A minibinder against a putative ATPase from Glycomyces

The binder covers a mixed surface of helices and loops on a putative ATPase from Glycomyces, where aromatic and other nonpolar side chains lie among threonines and charged groups. All structures and outcomes here are computed by a prediction model, not measured, and real binding may differ.

Target sequence: MRRYILTGAPGAGKTTTARRLAAAGHTVITEAATDLITASQAAGVDAPWDDPALTDQIAALQRERQHRADALPGPVQFFDRSPVCTLAMARFTGHEPGPVLLAELDRITTERIYQTTVLLFDLLDAITPTNVRRVTLDEARAFEHVHLDAYAEYGFRIERLPPLPVAARAALAERLAS

Starting binder sequence: MTPEDRENLAKAMEVVKRVVAKAPLDKAGYEKTAQDIAQMYLFFDLITEEIYEELMAYLDEAFS

Predicted starting complex, target first:
């Protein structure tokens, strides 16, 4: 099984491209953090990321989804973000990584669960017409920096997918995973 | 705006409005929480930059 991590900055179009890959018949494992955040908010928790346990809950769900994915088609699978992204979130939000997250990071590196090549969807070069958009872009780039550092720390290599139409990005991802 | 973007905007606005309704209890605290919600939605790719700006404009008005 060749398991490729998909990642990208906010607004990079990763989710749309991941859906295109799934529509083309590829096995795509959905992003765990967004599912937990939205479920928690639907249950009335306004800011789930304030709970220091959140990143361990995300890591547990990522591990479970990866294990269940072994029963799904291959030889190539795409994973929408990873435990390394969860580590970046913990660091960016000022929380120490918990024992479940640390154990999952150790497991994925020791067992070589994911391909060393990580497919990064580059941020679109959007012109920021307001100060709010400019600040948001600066924060997105700051998070991307923390994110890339975490991947480098764990021995991954970033392959950047440039801003392209969704179909062209999906085709490039297929070629890079071939 | 895609139908999916409209749904995501509606879901995000529902959460943000719920937080704004708490403002009389702690104006500064709930303003920060609402802004943080919009930012985290953007960071997790749940909303577009356009939707983020709409949420922030709403919050600026609501807490002015």
């Amino acid at each position: 099984m060749r398991r490729y991590i998909l990642t990208g900055a906010p607004g990079a179009g990763k989710t749309t491209t991941a859906r295109r890959l799934a529509a083309a018949g590829h096995t795509v494992i959905t992003e765990a953090a967004t599912d937990l955040i939205t479920a928690s908010q639907a249950a009335g928790v306004d800011a789930p990321w304030d709970d220091p346990a959140l990143t361990d809950q995300i890591a547990a769900l990522q591990r479970e989804r990866q294990h269940r994915a072994d029963a799904l088609p291959g030889p190539v699978q795409f994973f929408d973000r990873s435990p390394v992204c969860t580590l970046a979130m913990a660091r960016f939000t000022g929380h120490e990584p918990g024992p479940v997250l640390l154990a999952e990071l150790d497991r994925i590196t020791t067992e070589r669960i994911y391909q060393t090549t990580v497919l990064l969807f580059d941020l679109l070069d959007a012109i920021t017409p307001t100060n709010v958009r400019r600040v948001t872009l600066d924060e997105a780039r700051a998070f991307e920096h923390v994110h890339l550092d975490a991947y480098a720390e764990y021995g991954f290599r970033i392959e950047r997918l440039p801003p392209l139409p969704v179909a062209a990005r999906a085709a490039l991802a297929e070629r890079l995973a071939s | 705006m895609t139908p999916e973007d409209r749904e995501n905007l509606a879901k995000a606005m529902e959460v943000v409005k719920r937080v704004v309704a708490k403002a009389p209890l702690d104006k500064a605290g709930y303003e920060k929480t609402a802004q943080d919600i919009a930012q985290m939605y953007l960071f997790f790719d749940l909303i577009t930059e356009e939707i983020y700006e709409e949420l922030m404009a709403y919050l600026d008005e609501a807490f002015s």

The binder has 64 residues in three helices. It serves as the first lead, and each trial mutates the current lead and is compared with it.

Trial 1 is L42F, in helix 2, where the binder's Leu42 rests on the target's Pro10. By the model's reckoning, the variant is a much stronger binder. Phe42 covers both Pro10 and Gly11, and a broad, flat ring probably suits this loop, which offers mostly backbone and a proline to lie against. L42F is carried forward.

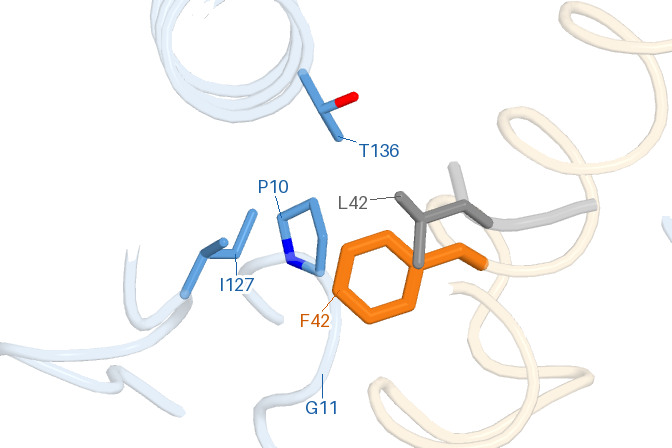
L42F beside the target's Pro10 and Gly11, with the old side chain gray, the new one orange and target residues blue. Each close-up shows one of several predicted models, with close polar atoms joined by dashes; a bond that most other predictions lack is treated as absent in the text.

Trial 2 is F43M. The binder's neighboring Phe43 contacts the target's Pro10, Phe92, Glu139, Ala140 and Phe143, and its backbone hydrogen-bonds to Arg81. The predicted outcome is a loss of binding. Met43 keeps most of these partners but not Phe92 or Arg81. A thin, flexible chain likely fills this space less well than a ring, and Phe43 stays.

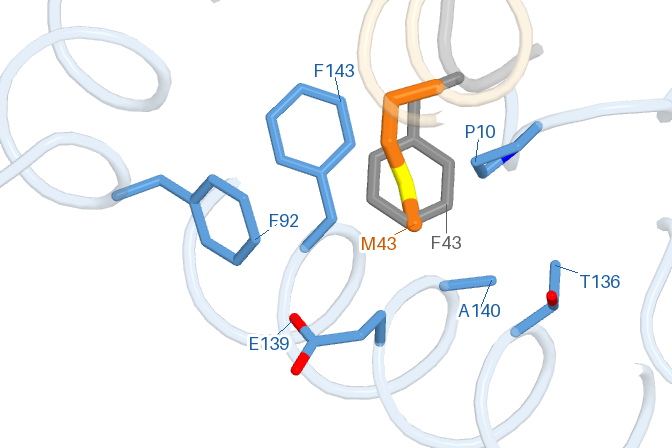
F43M among the target's Pro10, Phe92, Ala140 and Phe143.

Trial 3 is D5E+D36P+A57Y, one mutation in each helix. The old residues only graze the target's Arg19, Trp49 and Arg133, respectively. In the model, the set seems to hurt binding badly and is dropped. None of the new side chains gains a firm contact. Proline lacks the backbone NH that a helix needs, so Pro36 may distort helix 2, though its effect is not isolated.

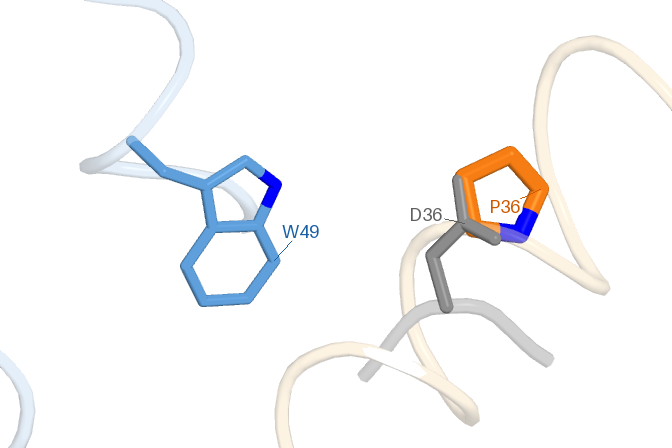
D36P near the target's Trp49.

Trial 4 is L46Y, in the binder's loop after helix 2, where Leu46 leans on the target's Thr34. The predicted hold on the target is looser. Tyr46 reaches Thr38 as well, while the binder's Lys11 loses that same threonine. The larger ring may simply displace an existing contact, and Leu46 is kept.

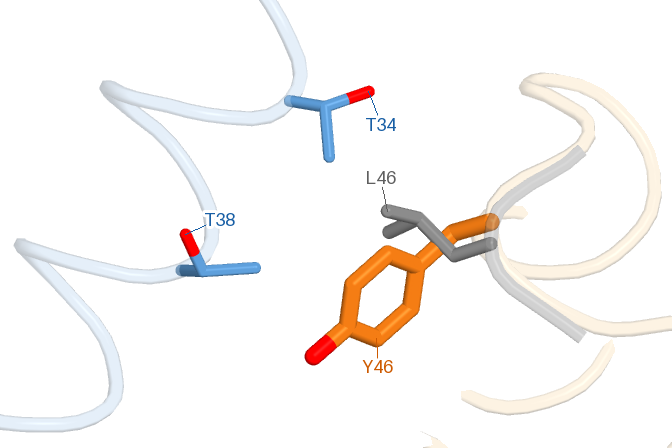
L46Y beside the target's Thr34 and Thr38.

Trial 5 is F43V+D45G+E53D. The binder's Phe43 has the contacts already described, Asp45 hydrogen-bonds to the target's Thr15 and to the backbone of Lys14 and Thr15, and Glu53 has no lasting partner here. The resulting binder is predicted to be far looser than the current lead, and the model cannot place it reliably. Losing a ring and a hydrogen-bonding group together is a plausible cause, but the mutations cannot be separated. All are discarded.

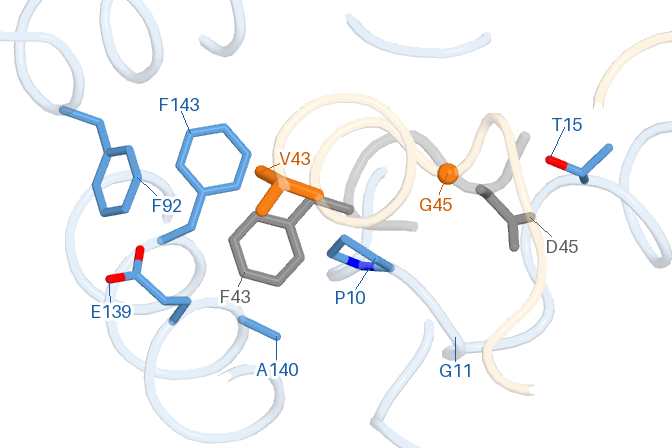
F43V+D45G with the target's Pro10, Thr15, Phe92 and Phe143.

Trial 6 is E49D, in helix 3, where the binder's Glu49 just brushes the target's Ile127. It leaves the binder stronger in the prediction. Asp49 only skims Asn131 and Val132, so its own contacts do not explain the gain. The shorter acid may let its surroundings settle, since the binder's Glu53 gains a salt bridge to the target's Arg133 and Asp45 meets the target's Gly13. E49D joins the lead.

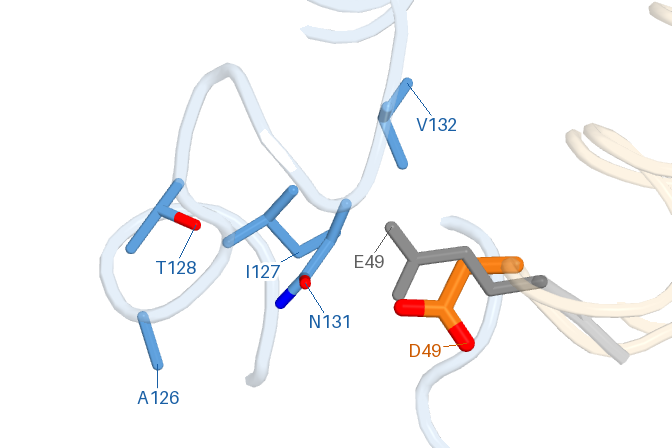
E49D near the target's Ile127, Asn131 and Val132.

Trial 7 is L25K+Q39F+F44M. The binder's Leu25 makes no regular contact, Gln39 grazes the target's Glu139, and Phe44 sits against Ala33, Thr34, Arg81, Met89 and Phe143. The model rates the variant a much weaker binder, so the lead is unchanged. Lys25 finds no partner, Phe39 meets Thr136 and Glu139, and Met44 touches only Thr34 and Ile37. Removing the well-enclosed ring at 44 is the likeliest cost, though it is not tested alone.

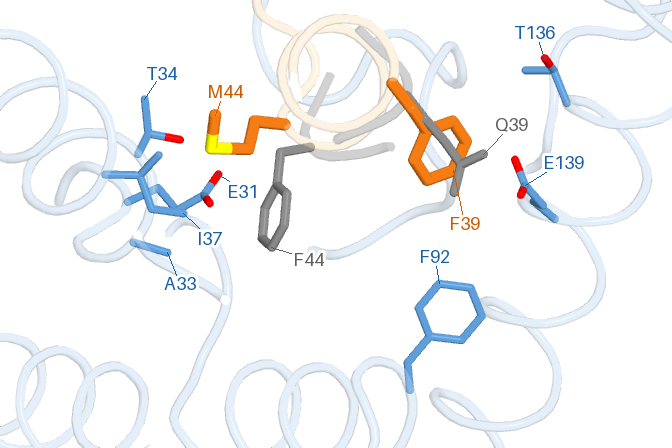
F44M and Q39F with the target's Thr34, Ile37, Thr136 and Glu139.

Trial 8 is Q35R+A38L+Q39F, all in helix 2. Of the old residues only Gln39 reaches the target, lightly, at Glu139. The computed outcome is a gain in binding, and all three are carried forward. Phe39 spreads over the target's Phe92, Thr136, Glu139, Ala140 and Phe143, while the binder's Phe43 gives up Phe92 and picks up His147. Leu38 has no stable contact, and Arg35 lies near the like-charged Arg133 of the target. The contacts point to the new ring, but no trial isolates Q39F.

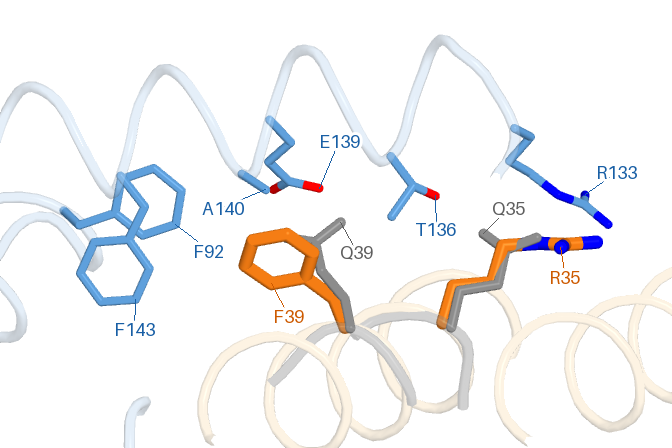
Q39F and Q35R with the target's Phe92, Arg133, Thr136 and Phe143.

Trial 9 is F43Y. The binder's Phe43 now lies against the target's Pro10, Ala140, Phe143 and His147. In the model, the mutation seems not to matter for binding. Tyr43 keeps these contacts and hydrogen-bonds to His147, while the binder's Asp45 loses its bond to the target's Thr15. The two changes may cancel, with the ring doing the main work. The lead retains Phe43.

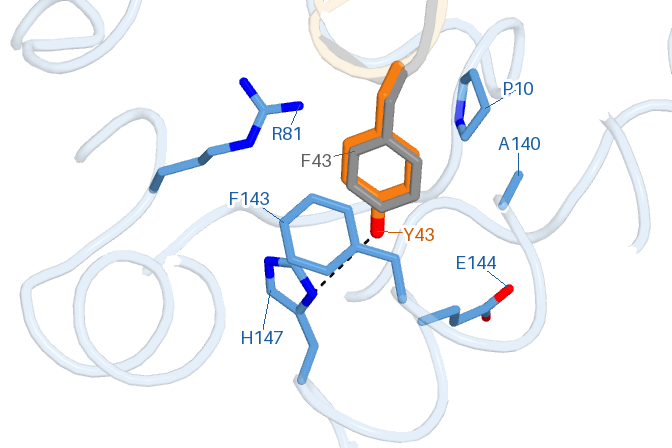
F43Y among the target's Pro10, Ala140, Phe143 and His147.

Trial 10 is D45I. The binder's loop residue Asp45 touches the target's Pro10 and hydrogen-bonds to Thr15 and the Gly11 backbone. The expected hold on the target is much looser. Ile45 keeps only the Pro10 contact. This glycine-rich target loop resembles those that cradle phosphate, so it probably favors a carboxylate over a hydrocarbon that cannot accept hydrogen bonds. Asp45 stays.

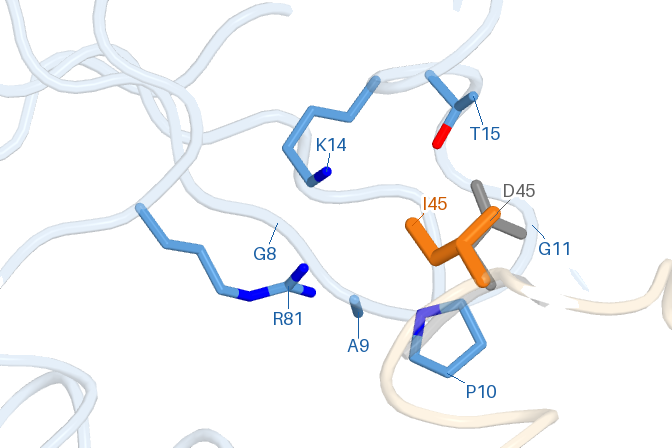
D45I at the target's Pro10, Gly11 and Thr15.

Trial 11 is R18Q, in helix 1. The binder's Arg18 forms a salt bridge with the target's Asp46, hydrogen-bonds to the Gln41 backbone and lies against Gly44. The resulting binder is predicted to be far looser than the current lead. Gln18 holds none of these contacts, presumably because it lacks both the reach and the charge. Arg18 is retained.

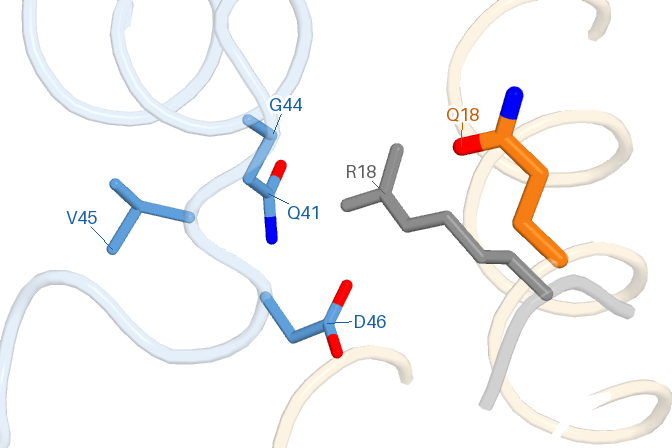
R18Q facing the target's Gln41, Gly44 and Asp46.

Trial 12 is E53I, in helix 3. The binder's Glu53 runs along the target's Asn131, Val132 and Arg133, engaging that arginine through both a salt bridge and a hydrogen bond to its backbone. The mutation leaves a much weaker binder in the model and is not kept. Ile53 still touches Val132 and Arg133 but makes neither polar link. The binder's Asp49 takes up a salt bridge with Arg133, which is apparently no substitute.

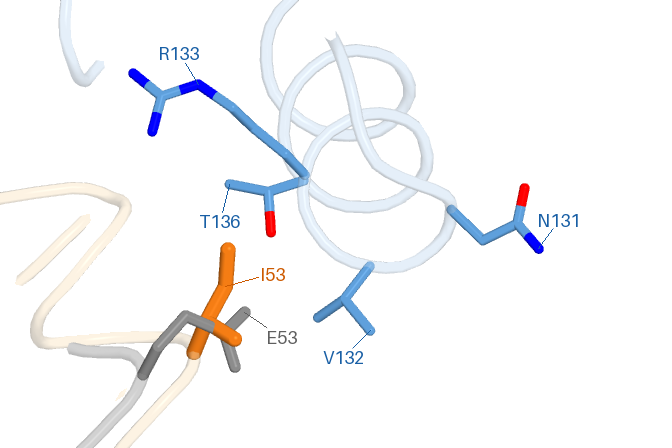
E53I beside the target's Asn131, Val132 and Arg133.

Trial 13 is A57L, a turn further along the same helix, where the binder's Ala57 hardly reaches the target's Arg133. By the model's reckoning, the variant binds about as well as the current lead. Leu57 makes the same marginal contact, so the extra bulk probably finds little to bury at this edge. Ala57 remains.

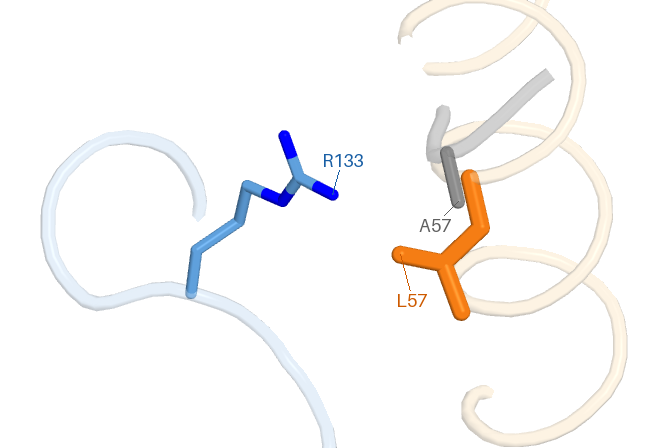
A57L near the target's Arg133.

Trial 14 is K22N, in helix 1, where the binder's Lys22 forms a second salt bridge to the target's Asp46. The predicted outcome is a loss of binding, milder than with R18Q. The short, neutral Asn22 has no lasting contact. Arg18 seems to be the main partner of this aspartate, with Lys22 in support, and the lysine is kept.

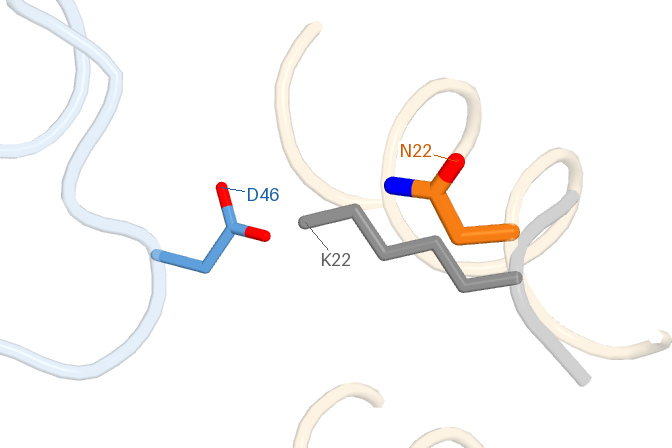
K22N facing the target's Asp46.

Trial 15 is F42L, which restores the starting residue. In the current lead, the binder's Phe42 contacts the target's Pro10, Val132 and Thr136. The reversal seems to hurt predicted binding. Leu42 gains a hydrogen bond between its backbone and that of Gly11 but loses the ring's packing. This agrees with trial 1 and suggests that the ring is worth more than the bond, so Phe42 stays.

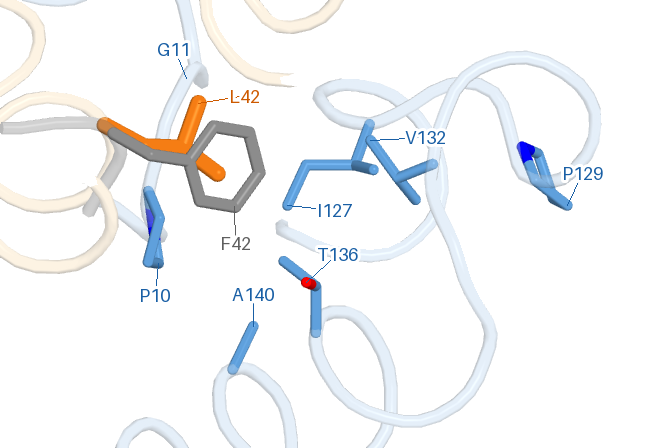
F42L among the target's Pro10, Gly11, Val132 and Thr136.

Trial 16 is F39Y. The binder's Phe39 nestles among the target's Phe92, Thr136, Glu139, Ala140 and Phe143. The computed hold on the target is much looser. Tyr39 makes only glancing contacts and no longer meets either target phenylalanine. Unlike position 43, this site appears to have no room or partner for a hydroxyl, and Phe39 is kept.

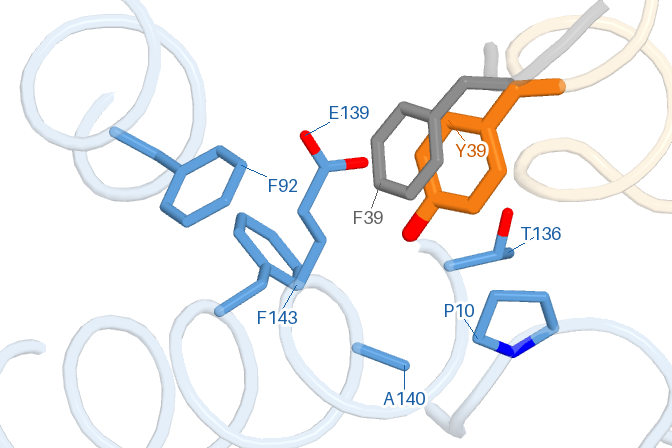
F39Y among the target's Phe92, Thr136, Ala140 and Phe143.

Trial 17 is F42I, again replacing the binder's ring that spans the target's Pro10, Val132 and Thr136. The resulting binder is predicted to be far looser than the current lead. Ile42 touches Pro10 and Gly11 and makes the same backbone bond as leucine, but it misses Val132 and Thr136, and the binder shifts on the target. Branching next to the backbone may add a poor fit to the loss of the ring. The mutation is discarded.

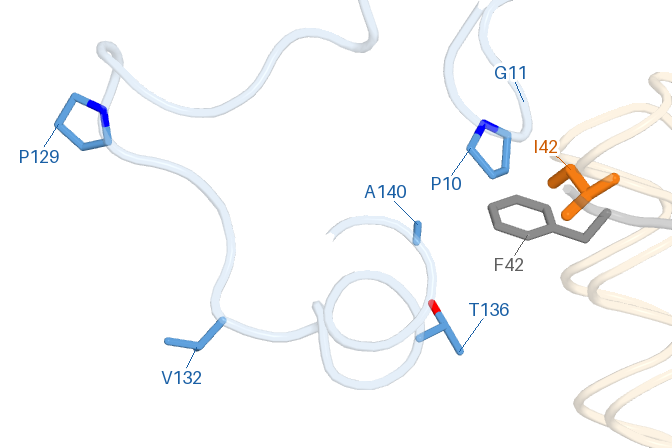
F42I among the target's Pro10, Gly11, Val132 and Thr136.

The best design overall is the lead from trial 8, carrying Q35R+A38L+Q39F+L42F+E49D. It is predicted to bind far better than the starting design, and the model is confident of its interface.

Final binder sequence: MTPEDRENLAKAMEVVKRVVAKAPLDKAGYEKTARDILFMYFFFDLITDEIYEELMAYLDEAFS

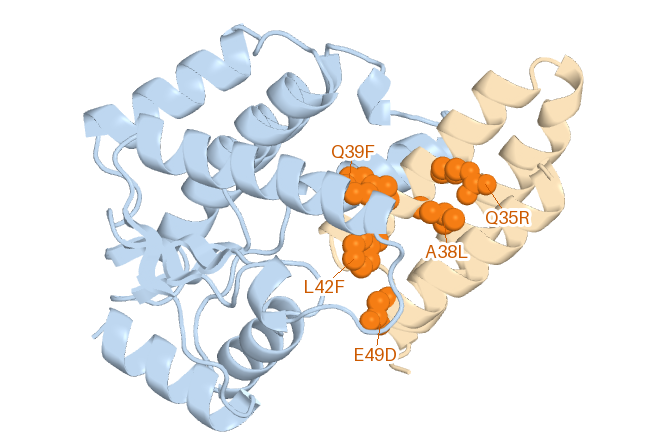
The whole final complex, with the target pale blue, the binder pale orange and the side chains that differ from the start as orange spheres.

For this target, the predictions favor an aromatic cluster on the binder's helix 2, set against the target's Pro10, Phe92, Thr136, Ala140 and Phe143. Phenylalanine is preferred at binder positions 39 and 42, and either phenylalanine or tyrosine serves at 43. Phe44 also looks worth keeping, though that evidence comes from a combined trial.

Around this core, the predictions favor charged anchors on the binder: Asp45 for the target's Gly11 and Thr15, Arg18 and Lys22 for the target's Asp46, and Glu53 for its Arg133. Aspartate does better than glutamate at binder position 49, and leucine better than tyrosine at 46, while leucine at 57 adds nothing. The changes they disfavor are nonaromatic replacements for the rings, a hydroxyl at 39, uncharged residues at the anchors and, less certainly, proline within helix 2.